Interviewer: The target is a DUF995 domain-containing protein from Alphaproteobacteria: MTIGKHLRGCALGAALLPGAVSAQTIITPEAFLDAAVGKTLTFYEIRSGGLVGTEQFLNRSVSVWREEGQGCVYGQITTPNGQICFLYDNDPDGIPVCWWPFLHEGRLMVRLASFAEGEIQEVRTMTERGLNCPGAPLS

The starting nanobody, numbered sequentially like the target, is: QLQLVESGGGLVQAGGSLRLSCTASGSTSLMGWFRQGPGKEREFVAYIRTKSGTTYYADSVKGRFTISRDNAKNTLYLQMNSLKSEDTAVYYCAASVSAPGKFDVWGKGTRVTVSS

Designer: Every structure and binding outcome here is computed, not measured.

Interviewer: Evaluate the binder swaps Y47H, Y56K and K102Y. Y47 hydrogen-bonds to target E119, Y56 to target E45, and K102 pairs with target D91.

Designer: A far worse predicted binder, with no reliable pose. Three polar links are at stake, so no single swap takes the blame.

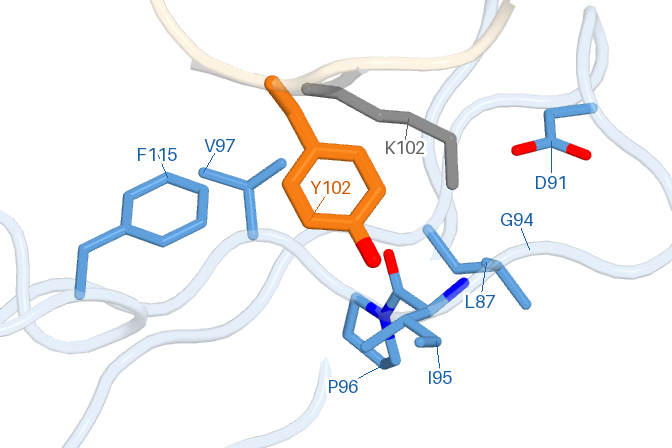
K102Y overlaid on the earlier pose near target D91, I95 and V97, with the old side chain gray, the new orange and target residues blue. These views use one predicted model apiece and draw its polar contacts as dashes; the text follows the consensus of the predictions, so the two can differ.

Interviewer: Is binding lost with Y56K alone? Besides bonding to target E45, the tyrosine rests against target R47 and E119.

Designer: Yes, predicted binding collapses, leaving no dependable pose. Lysine lacks the ring and may be repelled by target R47.

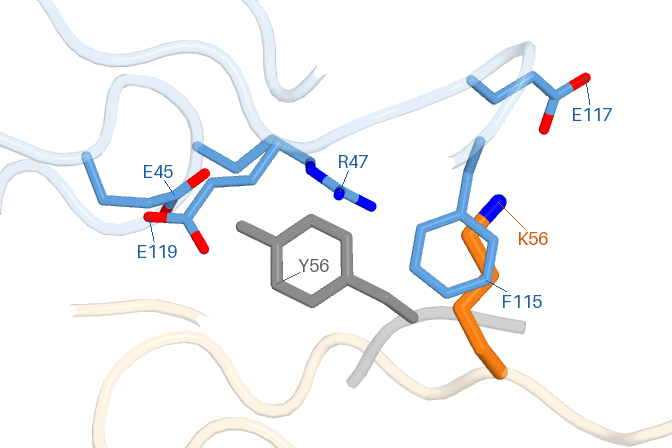
Y56K beside target E45, R47 and E119.

Interviewer: Do Y56G, P100A and F103L together improve or worsen binding? Beyond Y56's contacts, P100 lies against target W65 and Y88, and F103 grazes target D91 and F115.

Designer: They worsen it greatly in the model, which cannot place the binder confidently. Smaller side chains probably sacrifice packing.

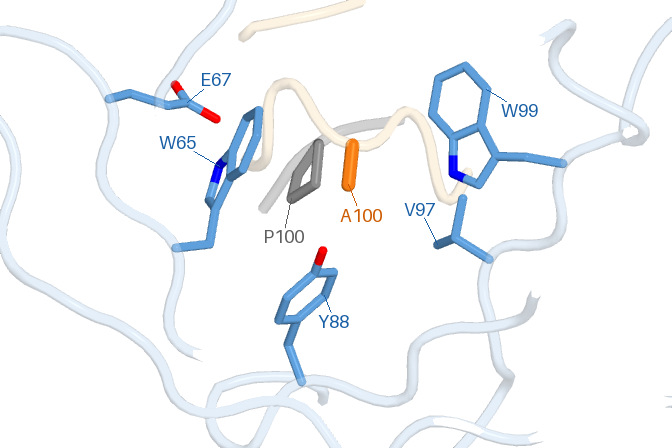
P100A beside target W65 and Y88.

Interviewer: Describe how G101P compares with the reference, our best so far and still the starting design. G101 only brushes target V97 and F115.

Designer: It is predicted to bind more tightly and becomes the reference. Proline meets target W99 and L112, plausibly filling hydrophobic space while stiffening the loop. Binder R49 also gains a salt bridge to target E45, A99 a backbone hydrogen bond to target E67, and K102 contact with target Y88.

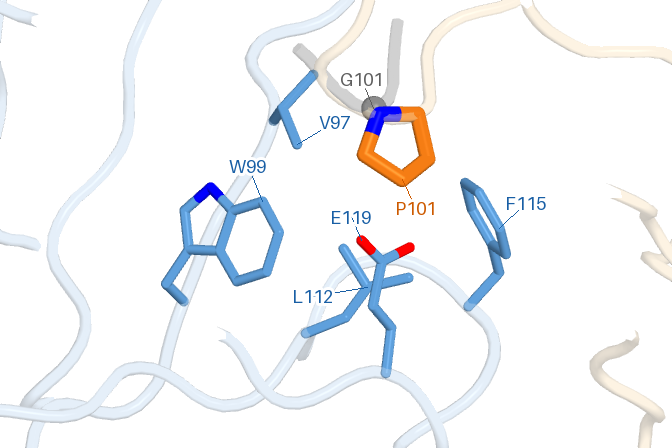
G101P among target V97, W99, L112 and F115.

Interviewer: Is binding preserved with D104M? D104 sits against target D91, another negative charge.

Designer: Yes, essentially preserved in the prediction, so the reference stays. Methionine touches target N90 and P92, while binder K102 trades target Y88 and N90 for D93 and the I95 backbone. That rearrangement may offset any relief from repulsion.

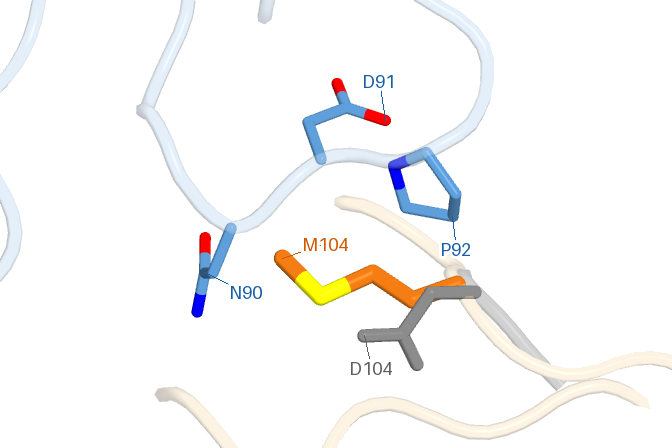
D104M beside target N90, D91 and P92.

Interviewer: Can Y56E out-bind the reference? Y56 still engages target E45, R47 and E119.

Designer: No, it is predicted to fall far short, without a trustworthy pose. Losing the ring and bringing an acid near two target glutamates probably both hurt.

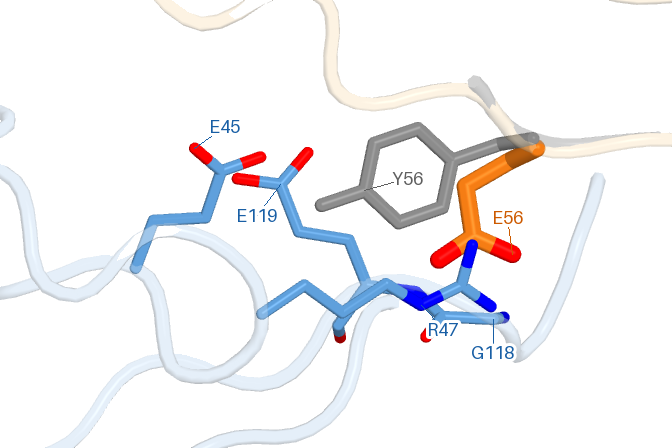
Y56E overlaid on the earlier pose near target E45, R47 and E119.

Interviewer: Evaluate Y47R, Y56Q and K102Y. Alongside Y56's contacts, Y47 touches target L112, F115 and E119, and K102 touches target Y88, N90 and V97.

Designer: A much worse binder by prediction, with its placement unresolved. Removing two interface rings is a plausible cause, though the swaps cannot be separated.

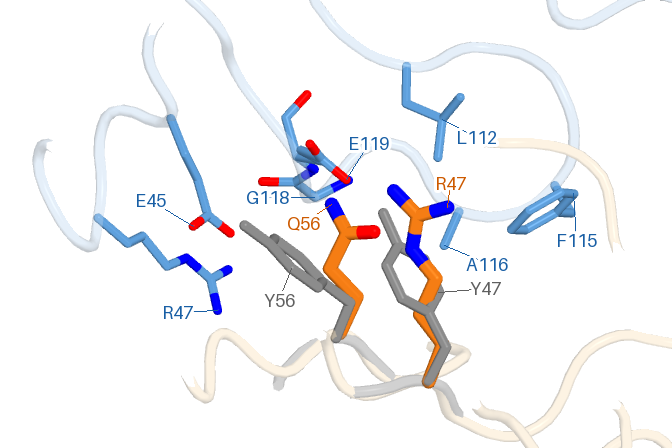
Y56Q and Y47R overlaid on the earlier pose near target E45, R47, F115 and E119.

Interviewer: Is binding lost with S29Y, T50V and D104M? S29 and T50 have no lasting target contacts, and D104 adjoins target D91.

Designer: No, predicted binding improves, and all three enter the reference. Y29 packs against and hydrogen-bonds to target Q70, V50 makes no consistent contact, and M104 touches target D91. Since D104M alone is neutral, the tyrosine is a tempting explanation, but it is not isolated.

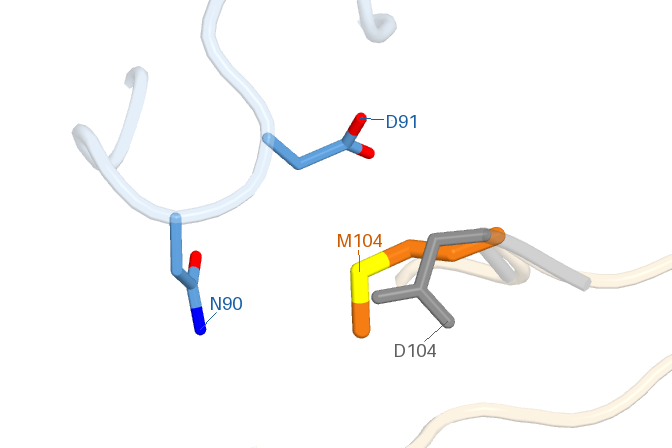
D104M beside target N90 and D91.

Interviewer: Do Y29V, S52Y and T54D improve or worsen binding? Y29 hydrogen-bonds to target Q70 and S52 to target E45, while T54 leans on target E45 and R47.

Designer: They sharply worsen predicted binding, and no convincing pose emerges. Both hydrogen bonds may go, and aspartate could repel target E45.

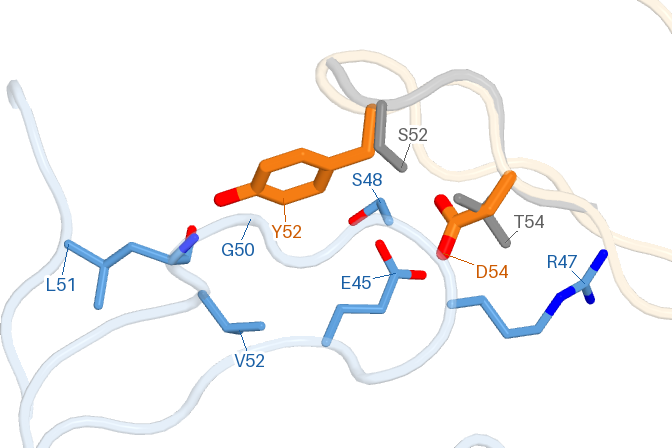
T54D and S52Y overlaid on the earlier pose near target E45, R47 and S48.

Interviewer: Describe how Y47F with Y56F compares with the reference. These tyrosines hydrogen-bond to target E119 and E45, respectively.

Designer: This candidate is expected to bind far more weakly and has no reliable pose. Only the hydroxyls are removed, suggesting that at least one of those bonds matters greatly.

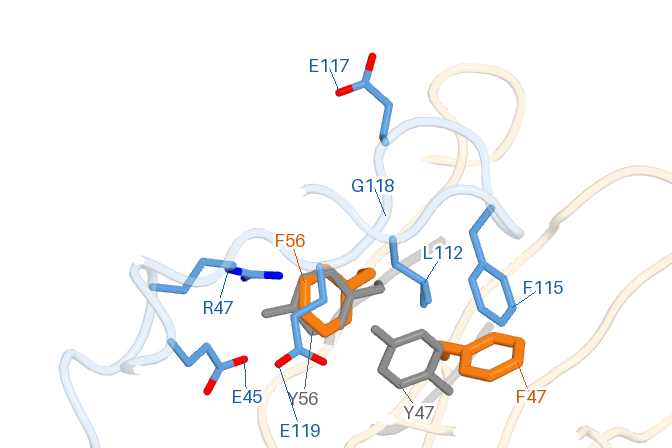
Y56F and Y47F near target E45, R47, F115 and E119.

Interviewer: Is binding preserved with V97S? Binder V97 has no persistent contact with the target.

Designer: No, it is reduced in the model. Serine makes no lasting contact either, so the contacts don't explain this.

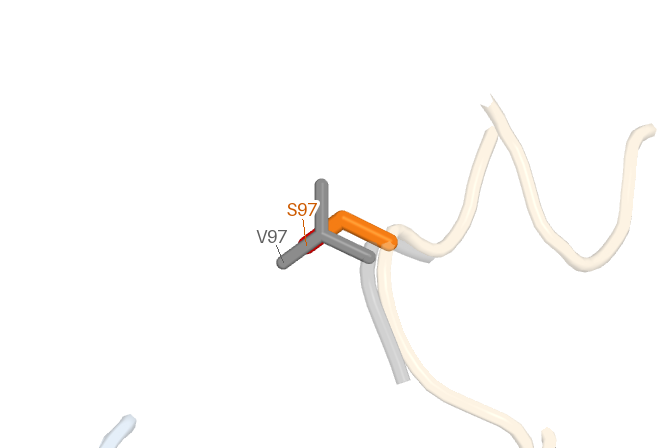
V97S, with no target residue close enough to draw.

Interviewer: Can Y56F with V97K out-bind the reference? Y56 hydrogen-bonds to target E45, while binder V97 lacks a regular partner.

Designer: No, its predicted binding falls far short. F56 still packs against target R47 and E119 but loses the E45 bond, and K97 skims target N90. Binder R49 and S52 also lose their links to target E45, and K51 its salt bridge to target E68. The hydroxyl may organize this network, though V97K could contribute.

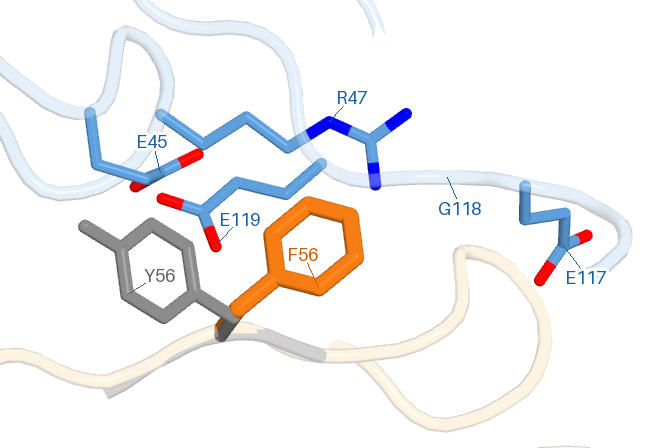
Y56F near target E45, R47 and E119, with the old binder overlaid on the new pose.

Interviewer: Evaluate R49Y with Y56D. R49 forms salt bridges with target E45 and E119, both of which Y56 also touches.

Designer: A far worse computed binder, lacking a credible pose. Removing a positive charge and adding a negative one probably suits this acidic pair poorly.

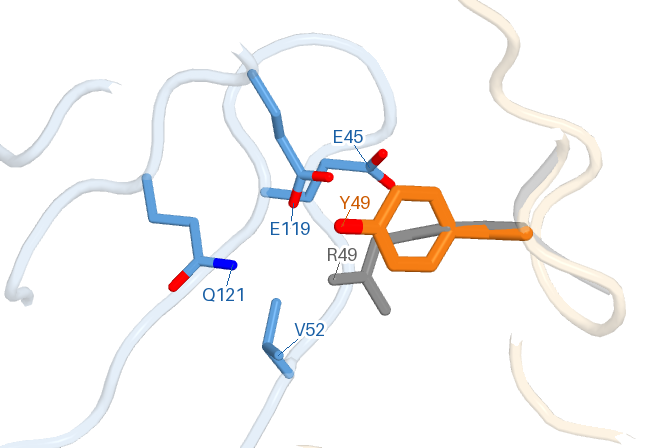
R49Y overlaid on the earlier pose near target E45, V52, E119 and Q121.

Interviewer: Is binding lost with P100S and P101G? P100 rests on target W65 and Y88, and P101 on target V97, W99 and L112.

Designer: Yes, modelled binding declines steeply, and the pose is uncertain. The loop likely loses both hydrophobic contact and rigidity.

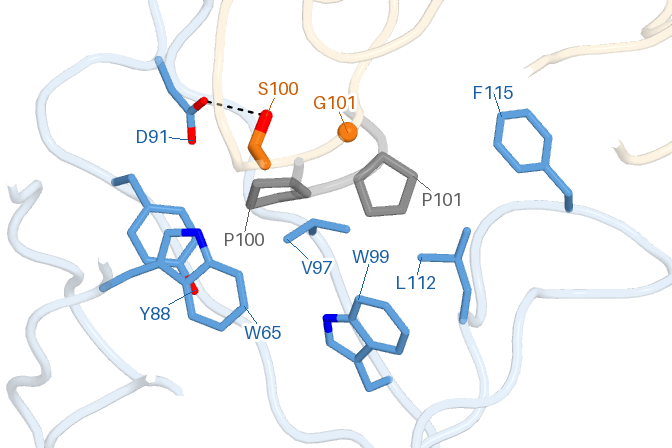
P100S and P101G near target W65, Y88, W99 and L112.

Interviewer: Does T54N improve or worsen binding? T54 lies against target E45 and R47.

Designer: It worsens predicted binding greatly. Asparagine gains a hydrogen bond to target E45, and binder K102 gains one to the target's I95 backbone, but position 54 stops packing against target R47. That packing may be worth more than the added bonds.

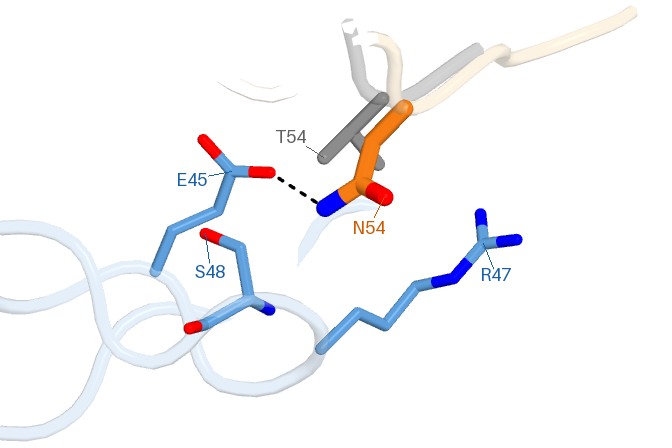
T54N beside target E45, R47 and S48.

Interviewer: Describe how T54V with P100L compares with the reference. T54 touches target E45 and R47, and P100 target W65 and Y88.

Designer: It is predicted to bind more tightly, and both swaps join the reference. V54 retains contact with target R47. L100 keeps both aromatic partners and adds a backbone hydrogen bond to target E67, which binder S98 now bonds to as well. Binder R49 and K51 lose their salt bridges to target E45 and E68, and Y29 its packing against target Q70. Nonpolar fit and the new bonds may outweigh those losses, but neither swap earns sole credit.

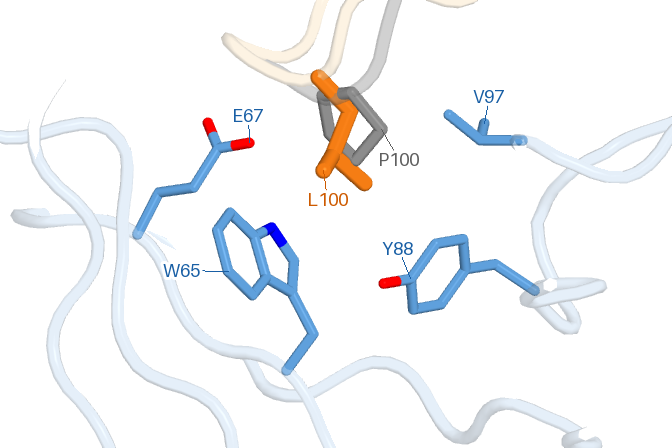
P100L beside target W65, E67 and Y88.

Interviewer: Is binding preserved with K102M and F103Y? K102 touches target Y88 and V97 and hydrogen-bonds to target N90, while F103 rests on target F115.

Designer: No, it is heavily reduced in the prediction. The pose shifts, M102 only grazes target V97, and Y103 meets target D91 instead. Binder F44 and Y56 lose contact with target A116 and G118, respectively. Losing lysine's amine or adding the hydroxyl could unsettle the loop.

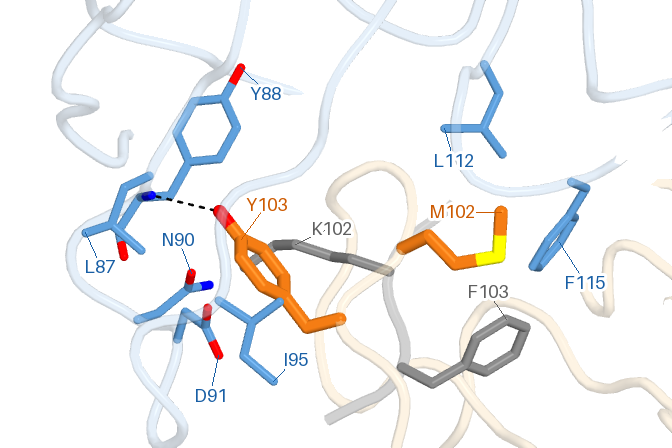
F103Y and K102M near target Y88, N90, D91 and F115.

Interviewer: Can Y47L, L100M and P101N together out-bind the reference? Y47 contacts target F115 and E119; L100, target W65, E67 and Y88; and P101, target W99, L112 and E119.

Designer: No, this candidate is predicted to fall far short, with no dependable placement. Giving up tyrosine's hydrogen bond and proline's shape are plausible causes.

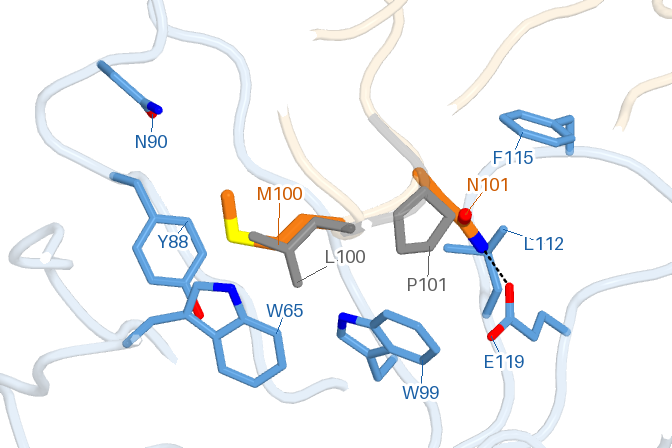
P101N and L100M near target W65, Y88, W99 and L112.

Interviewer: Which design is best overall?

Designer: The one carrying S29Y, T50V, T54V, P100L, G101P and D104M. It has a confidently modelled interface and is predicted to bind far better than the start: QLQLVESGGGLVQAGGSLRLSCTASGSTYLMGWFRQGPGKEREFVAYIRVKSGVTYYADSVKGRFTISRDNAKNTLYLQMNSLKSEDTAVYYCAASVSALPKFMVWGKGTRVTVSS

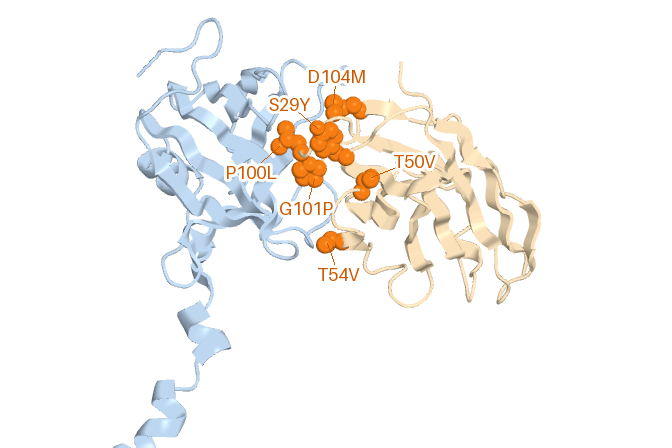
The final complex, with the target pale blue, the binder pale orange and changed side chains as orange spheres.

Interviewer: What does this target want from a binder?

Designer: Around target E45 and E119, the predictions favor tyrosines at binder positions 47 and 56, offering both rings and hydroxyls, plus arginine at 49. Single swaps make that case firmest for Y56. Binder position 54 suits a small branched side chain, valine or threonine, against target R47.

They also favor a hydrophobic binder loop, with leucine or proline at 100 against target W65 and Y88, proline at 101 against target W99 and L112, and backbone hydrogen bonds to target E67. Binder Y29, K102 and F103 look useful at target Q70, N90 and F115, respectively, though that evidence comes from combined swaps.

The predictions argue against acids near the target's glutamate pair, stripping the tyrosine hydroxyls or shrinking the loop's side chains, and against asparagine at binder position 54 or serine at binder position 97.